Side-chain substitutions in a minibinder against DNA polymerase III subunit chi

The target is the chi subunit of DNA polymerase III, the bacterial replicative polymerase, from Sphingomonadales.

Target sequence: MRVDFYQLQRDPAPYVLPQLAQKILEAGERLHIKCADAPLCHQISDRLWTQIKSSFLPNCHAQDDDAAKTPIVISPDGQNINGANLIALADGVWDALAMQYARVLFLFLPEQIDNARATWRELDGENIEKHYWKQLDGKWVKGP

Starting minibinder, 90 residues: EIIKLTLTDVDEEAAEIIVRRFKKHFLKRQGGGKEKYKIRVVVKQKGVKEPFVEDGEASSEELEELILKLFKKAVKKLRKRKKEEEEEEQ

Folding the sequences together gives this model.
Amino acid sequence: MRVDFYQLQRDPAPYVLPQLAQKILEAGERLHIKCADAPLCHQISDRLWTQIKSSFLPNCHAQDDDAAKTPIVISPDGQNINGANLIALADGVWDALAMQYARVLFLFLPEQIDNARATWRELDGENIEKHYWKQLDGKWVKGP
Amino acid sequence: EIIKLTLTDVDEEAAEIIVRRFKKHFLKRQGGGKEKYKIRVVVKQKGVKEPFVEDGEASSEELEELILKLFKKAVKKLRKRKKEEEEEEQ
């Protein structure tokens, strides 16, 4: 099991998720995206469809009838209705439910760093592969 | 420019729904018209190294039909590959 910590800077989760999601779909994997805020969920969905000019990333919301069959599903509760191996926590809120997935993408804003670091230390006791990424000048740089 | 739609781990029923959503967002972004667009459908499935790729060209009015045709063609190739791999493992 693997957890990637993504420290955001300028670009919020809807702006960074499309590139991550594209790589996930190209690897043959499904993705679940957990986000408790409905406006943020809609922004994420819109960006997945539109942000990468030559690439459309199929997605829907958990309440949609076809959610179980969709490669990318966005939900407020993170329930794995589309059978994904990967979950993105898009609003900087850690949820232990994410431990049921094989890989977690934990996205958080600068004001959430203290909570993310507390989560990092908490996972030290879980025998989990962890990686820390920082966004610098629009690029992902591996952190300490 | 080729417009790519990646259909990972998607069956035919799901593809029909996804293509309708794709068209809705595509028309909002590109507008309608009689222009022809180059479309690439990429079918990727878990456990298969290479994606199956089919290209085509259609107007916005014909996009749904084209994409589903390309999807079915790609899935046929994927099923053939899986059958061959299963026979080799036995």

The site on the target combines nonpolar side chains (Leu25, Trp49, Phe56, Pro58, Pro71), charged ones (Glu26, Arg30, Asp64, Asp66, Lys69) and exposed backbone. The binder meets it mainly with its first strand, its first helix and the loop between them.

All structures and outcomes here come from computation rather than experiment. Each candidate carries substitutions in the binder and is compared with the reference, the best design so far.

1. Carrying V10L and R21Y, the complex is predicted to be far less stable than the reference. In the reference, the binder's loop residue Val10 rests on target Pro71, while its helical Arg21 lies against target Trp49 and forms salt bridges with Asp64 and Asp66. Tyrosine cannot supply that positive charge, a plausible cost, but the candidate has no reliable bound structure and either substitution could be responsible.

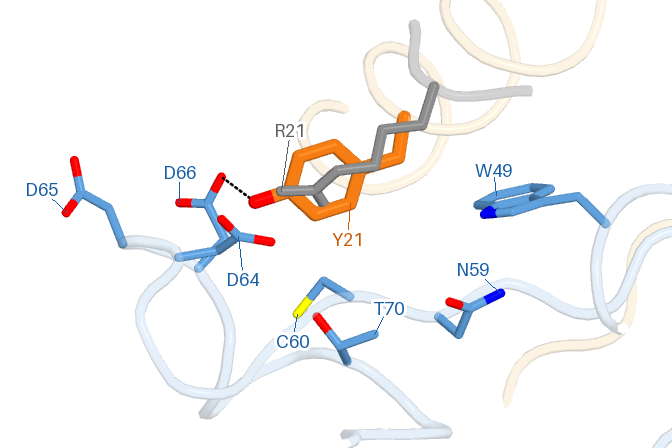
R21Y near target Trp49, Asp64 and Asp66, with the old side chain gray, the new one orange and target residues blue. Throughout, dashed lines are the polar contacts of just the one model drawn; the text follows the consensus of the predictions, so the two can differ.

2. The combination of L5W, K44V and K46R is predicted to reduce affinity. Binder Trp5 covers target Phe56 and Pro58, as leucine did. On the binder's second strand, the shorter Val44 keeps target Gly28 but loses Glu26 and Ala27. Binder Arg46 donates a hydrogen bond to the target's Gly83 backbone, yet comes close to the positive Arg30. Repulsion may contribute, as may a lost backbone hydrogen bond between binder Lys4 and target Phe56.

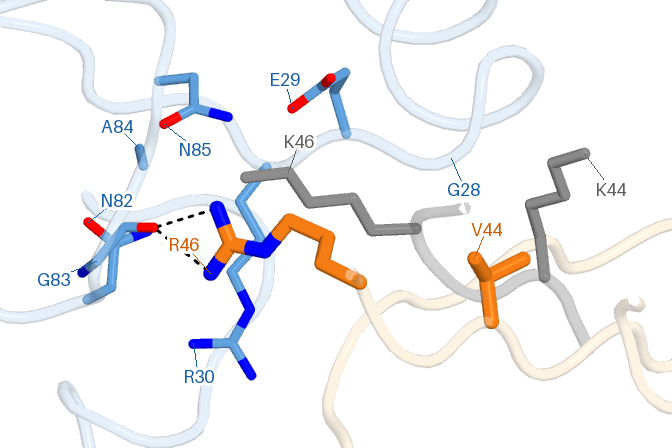
K46R and K44V beside target Gly28, Arg30 and Gly83.

3. With I17Y, the binder is expected to hold the target about as tightly as the reference does. Both side chains reach from the first helix to target Asp66. The larger ring finds no additional partner, and the starting design remains the reference.

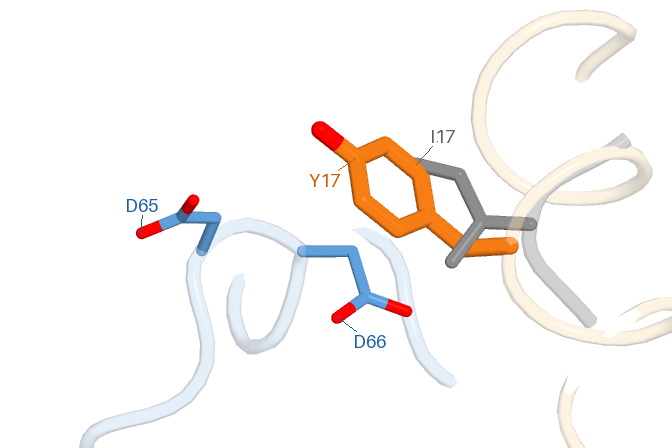
I17Y beside target Asp65 and Asp66.

4. On this prediction, F22S and R40E would make binding far weaker. Binder Phe22 sits on the helix against target Trp49 and Phe56, whereas binder Arg40, on the second strand, has no steady partner on the target. The candidate cannot be placed with confidence. Losing nonpolar cover over the target's aromatic rings seems the likelier cause, although the charge reversal is not tested separately.

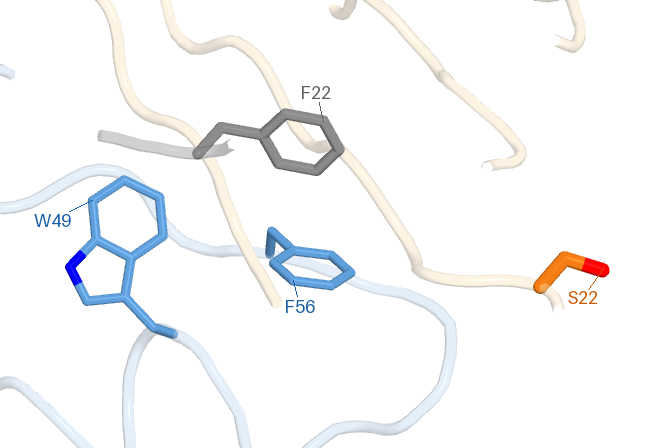
F22S, superimposed on the earlier design's pose, with target Trp49 and Phe56.

5. Carrying T8I, the modelled complex appears more stable than the reference. On the binder's first strand, Thr8 touches target Leu25, Gly28 and Glu29 and hydrogen-bonds to the Leu25 backbone. Isoleucine gives up that bond but keeps those neighbors, adding packing and a backbone hydrogen bond with target Arg30. A branched nonpolar side chain seems to fit well enough to outweigh salt bridges lost at binder Asp9 and Glu13. T8I is carried forward.

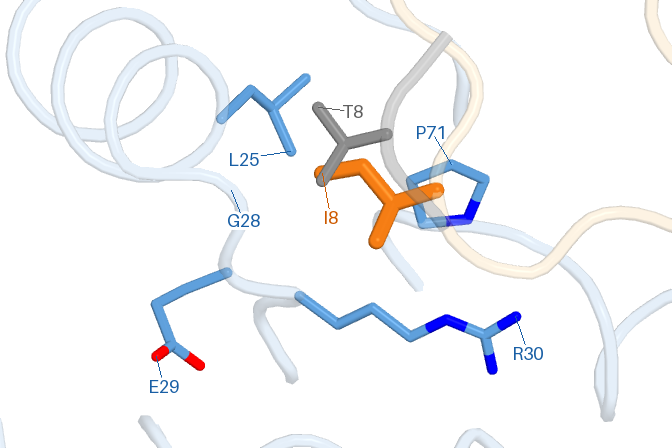
T8I among target Leu25, Gly28, Glu29 and Arg30.

6. Together, L7F, D11E and K44S are predicted to reduce affinity greatly. Binder Leu7, on the first strand, rests on target Pro58, but phenylalanine makes no steady contact in its place. Binder Ser44 loses lysine's slight touch on target Gly28. In the binder's loop, Glu11 gains a salt bridge with target Lys69, apparently too little to offset the disturbed strand packing.

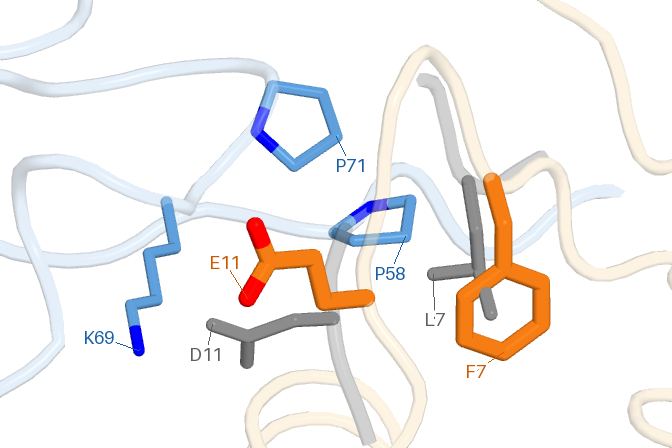
D11E and L7F with target Pro58, Lys69 and Pro71.

7. With D9E, V10D and R29Y, the binder is expected to hold the target far more loosely. No dependable bound structure emerges. In the reference, binder Asp9 bonds through its backbone to target Arg30, binder Val10 meets target Pro71, and the binder's helical Arg29 bonds to the target backbone at Thr50, Ile52 and Lys53. Placing a charge against proline and removing arginine's hydrogen-bond donors could both be costly.

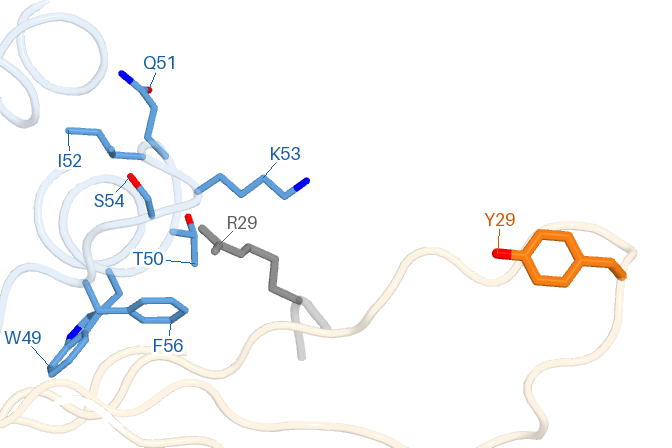
R29Y, superimposed on the earlier design's pose, with target Thr50, Ile52, Lys53 and Phe56.

8. On this prediction, I8V, F22L and Q30Y would make binding stronger. Binder Val8 keeps isoleucine's partners, and binder Leu22 still meets target Trp49 and Phe56, so smaller nonpolar side chains appear sufficient at both positions. The binder's helical Tyr30 grazes target Lys53 and Phe56, and its Glu13 regains the salt bridge with target Lys69. The gain cannot be assigned to one substitution, and all three enter the reference.

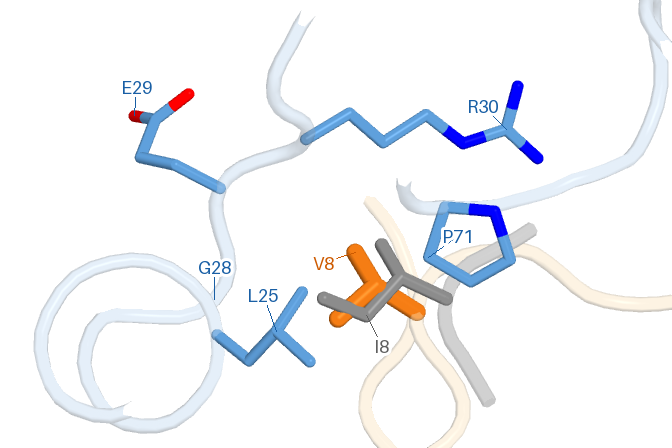
I8V among target Leu25, Gly28, Glu29 and Arg30.

9. Carrying E1Q and K44R, the complex is computed to be more stable than the reference. The binder's first residue makes no steady contact in either form. Binder Arg44 stays against target Gly28 and adds a hydrogen bond to the Glu26 backbone. Arginine's reach toward a backbone carbonyl is a plausible explanation, though removing the terminal glutamate's charge may also matter. Both substitutions are kept.

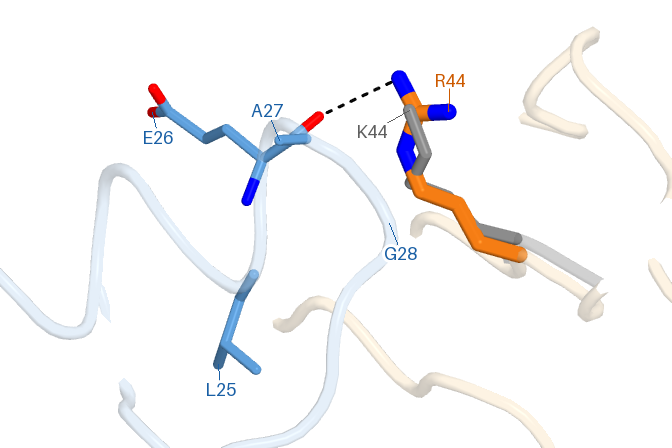
K44R beside target Glu26, Ala27 and Gly28.

10. The pair I3P and K4R is predicted to be roughly neutral for affinity. On the first strand, binder Pro3 keeps target Phe56 and adds Ser54. Binder Arg4 loses lysine's salt bridge to target Glu26 but touches Ser55 and preserves the backbone pairing with Ser54 and Phe56. That pairing needs no particular side chain, which may explain the tolerance. The reference is unchanged.

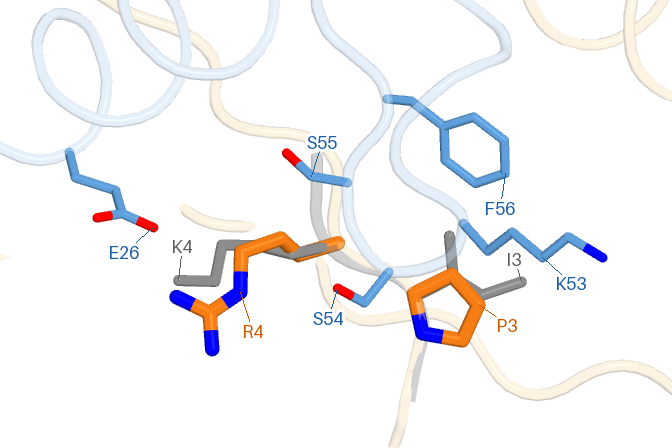
K4R and I3P with target Glu26, Ser54, Ser55 and Phe56.

11. With I2V, L7H and I18N, the binder is expected to hold the target much more loosely. Binder position 2 only brushes target Ser54, before and after. Binder His7 and the helical Asn18 both still meet target Pro58, and the histidine also reaches target Pro71, which binder Val10 no longer touches. Polar groups now lie against nonpolar rings, probably shedding water without gaining hydrogen bonds in return.

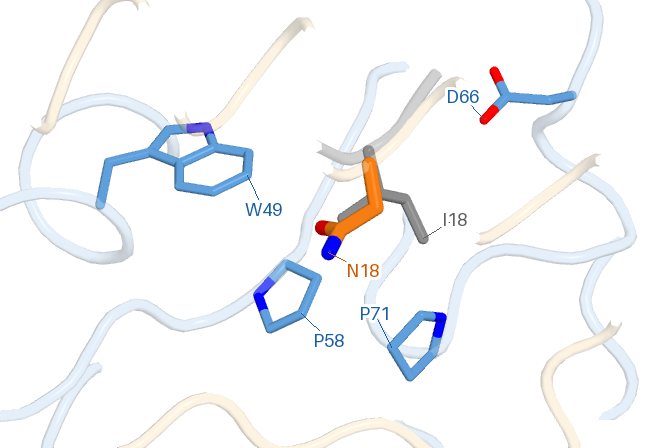
I18N with target Trp49, Pro58, Asp66 and Pro71.

12. On this prediction, K4L, L7F and R29E would make binding weaker. Binder Leu4 retains the backbone pairing but cannot form a salt bridge with target Glu26, and binder Phe7 again fails to settle on target Pro58. Binder Glu29 exchanges a hydrogen bond to the target's Thr50 backbone for a salt bridge with Lys53. The new charge pair seemingly does not repay the losses.

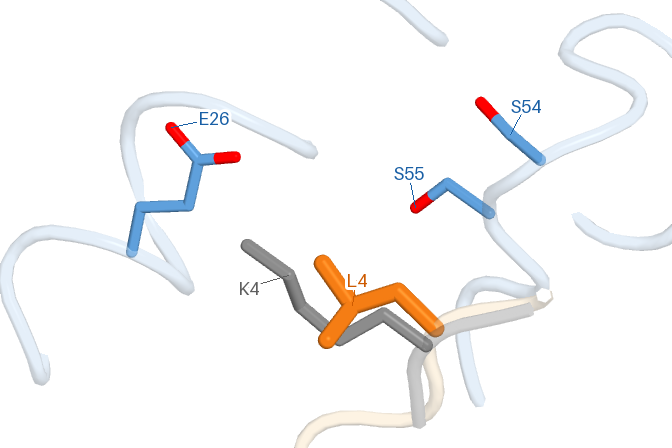
K4L with target Glu26, Ser54 and Ser55.

13. Carrying R21I, R29G and R44K, the complex is predicted to be far less stable than the reference. No trustworthy arrangement is found for it. The binder gives up the arginines that pair with target Asp64 and Asp66, bond to the Thr50 backbone and bond to the Glu26 backbone, respectively. Any of these losses may contribute, and glycine may also loosen the binder's helix.

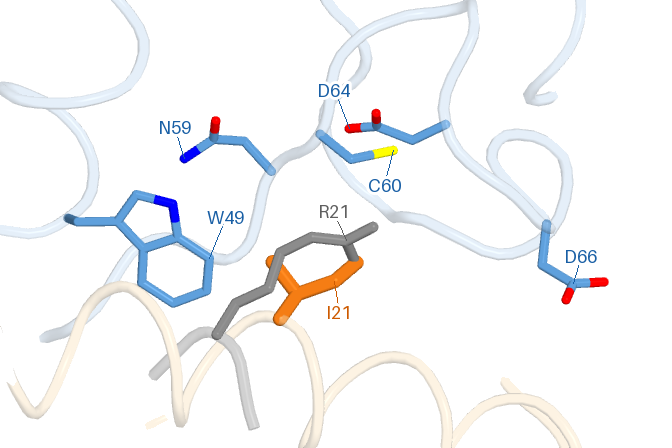
R21I near target Trp49, Cys60, Asp64 and Asp66.

14. The combination of I17N, F26Y and K46Q is predicted to enhance affinity. On the helix, binder Asn17 stays against target Asp66, and binder Tyr26 keeps target Phe56 while adding Thr50. In a binder loop, Gln46 replaces an unengaged lysine, lying against target Arg30 and hydrogen-bonding to the backbone of Arg30 and Gly83. A neutral amide plausibly suits this positive neighbor better than lysine or arginine, though its share is not isolated. All three are carried forward.

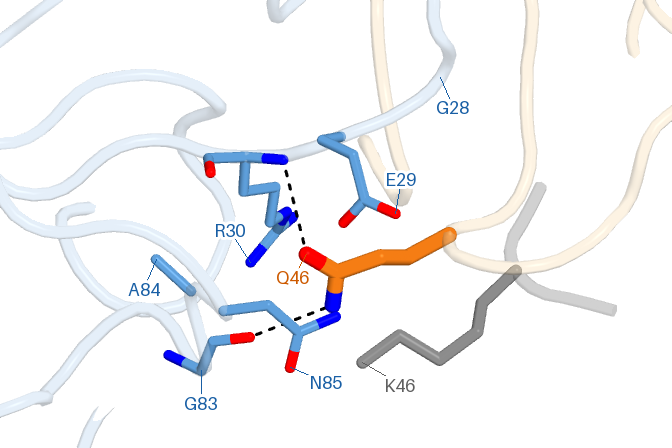
K46Q beside target Arg30, Gly83 and Asn85.

15. With V10E, L22M and R29Y, the binder is expected to hold the target far more loosely. Binder Glu10 still touches target Pro71, and binder Met22 still meets target Trp49 and Phe56. Binder Arg29, which in this reference forms a salt bridge with target Asp46, gives way to a tyrosine resting on target Thr50. The lost bridge and the charge beside proline are both possible causes.

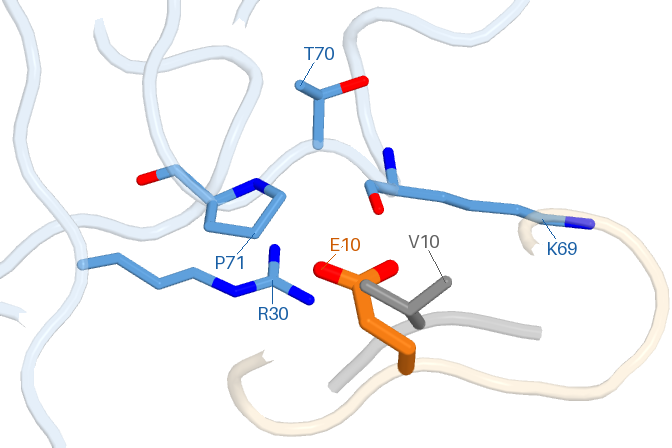
V10E with target Arg30, Lys69 and Pro71.

16. On this prediction, V10L and Y26F would make binding much weaker. Binder Leu10 remains on target Pro71, while binder Phe26 keeps target Phe56 but loses Thr50. Binder Ile3 also slips away from target Ser54 and Ser55. These modest changes do not readily explain so large a decline.

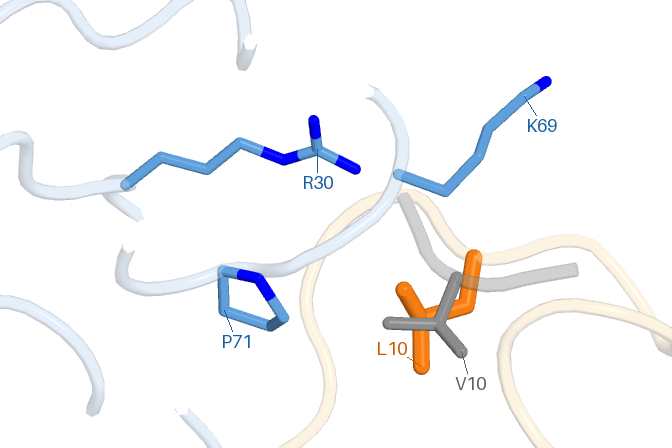
V10L with target Arg30, Lys69 and Pro71.

17. Carrying I3L, K4R and L7A, the modelled complex appears less stable than the reference. Binder Leu3 keeps target Phe56 but loses Ser54 and Ser55, while binder Arg4 preserves the backbone pairing. Binder Ala7, probably too short for target Pro58, only grazes Pro71. Farther away, binder Gln46 loses its hydrogen bond to target Gly83.

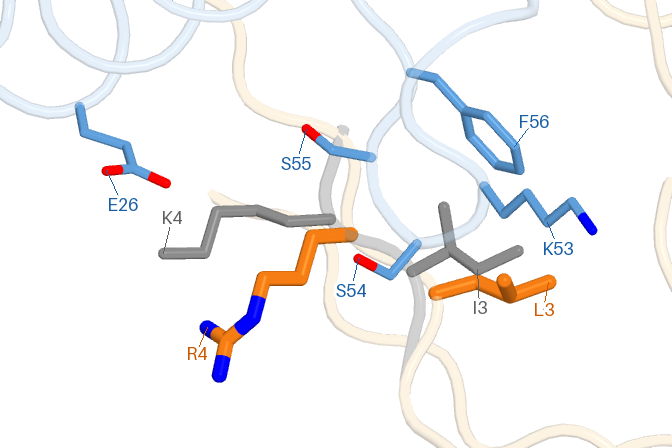
K4R and I3L with target Ser54, Ser55 and Phe56.

The best design overall is candidate 14, predicted to bind far better than the start and modelled with a confident interface. It carries E1Q, T8V, I17N, F22L, F26Y, Q30Y, K44R and K46Q.

Final sequence: QIIKLTLVDVDEEAAENIVRRLKKHYLKRYGGGKEKYKIRVVVRQQGVKEPFVEDGEASSEELEELILKLFKKAVKKLRKRKKEEEEEEQ

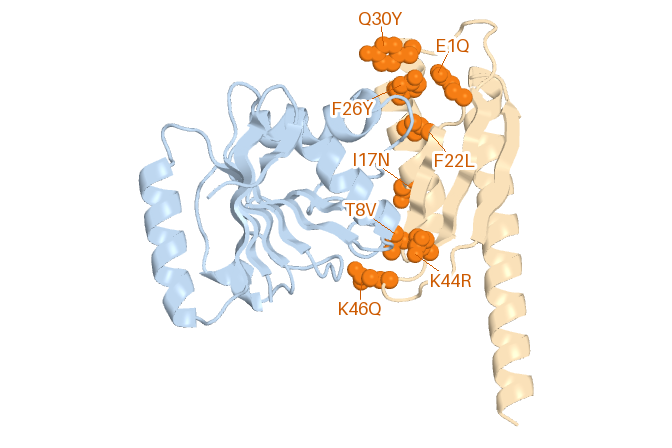
The final complex, with the target pale blue, the binder pale orange and side chains that differ from the start as orange spheres.

The predictions favor a binder whose first strand hydrogen-bonds through its backbone, from position 4 to target Ser54 and Phe56, and from position 8 and the adjoining loop position 9 to target Arg30. Around these bonds they favor moderately sized nonpolar binder side chains: Leu5, Leu7 and Ile18 on target Pro58, valine or isoleucine at position 8, Val10 on target Pro71, and Leu22 on target Trp49 and Phe56. Binder Tyr26 extends this cover toward target Thr50.

Among polar contacts, they favor binder Arg21 facing target Asp64 and Asp66, binder Arg29 near target Asp46 and Thr50, and hydrogen-bond donors such as binder Arg44 and Gln46 reaching the target's backbone. Binder positions 3, 4 and 17 appear more tolerant.

The predictions argue against small or polar residues in the nonpolar patches, a positive charge at binder position 46, and replacing binder Leu7, Val10, Arg21 or Arg29. Every candidate altering one of those four fares worse, but always with other substitutions present, so each individual warning remains an inference.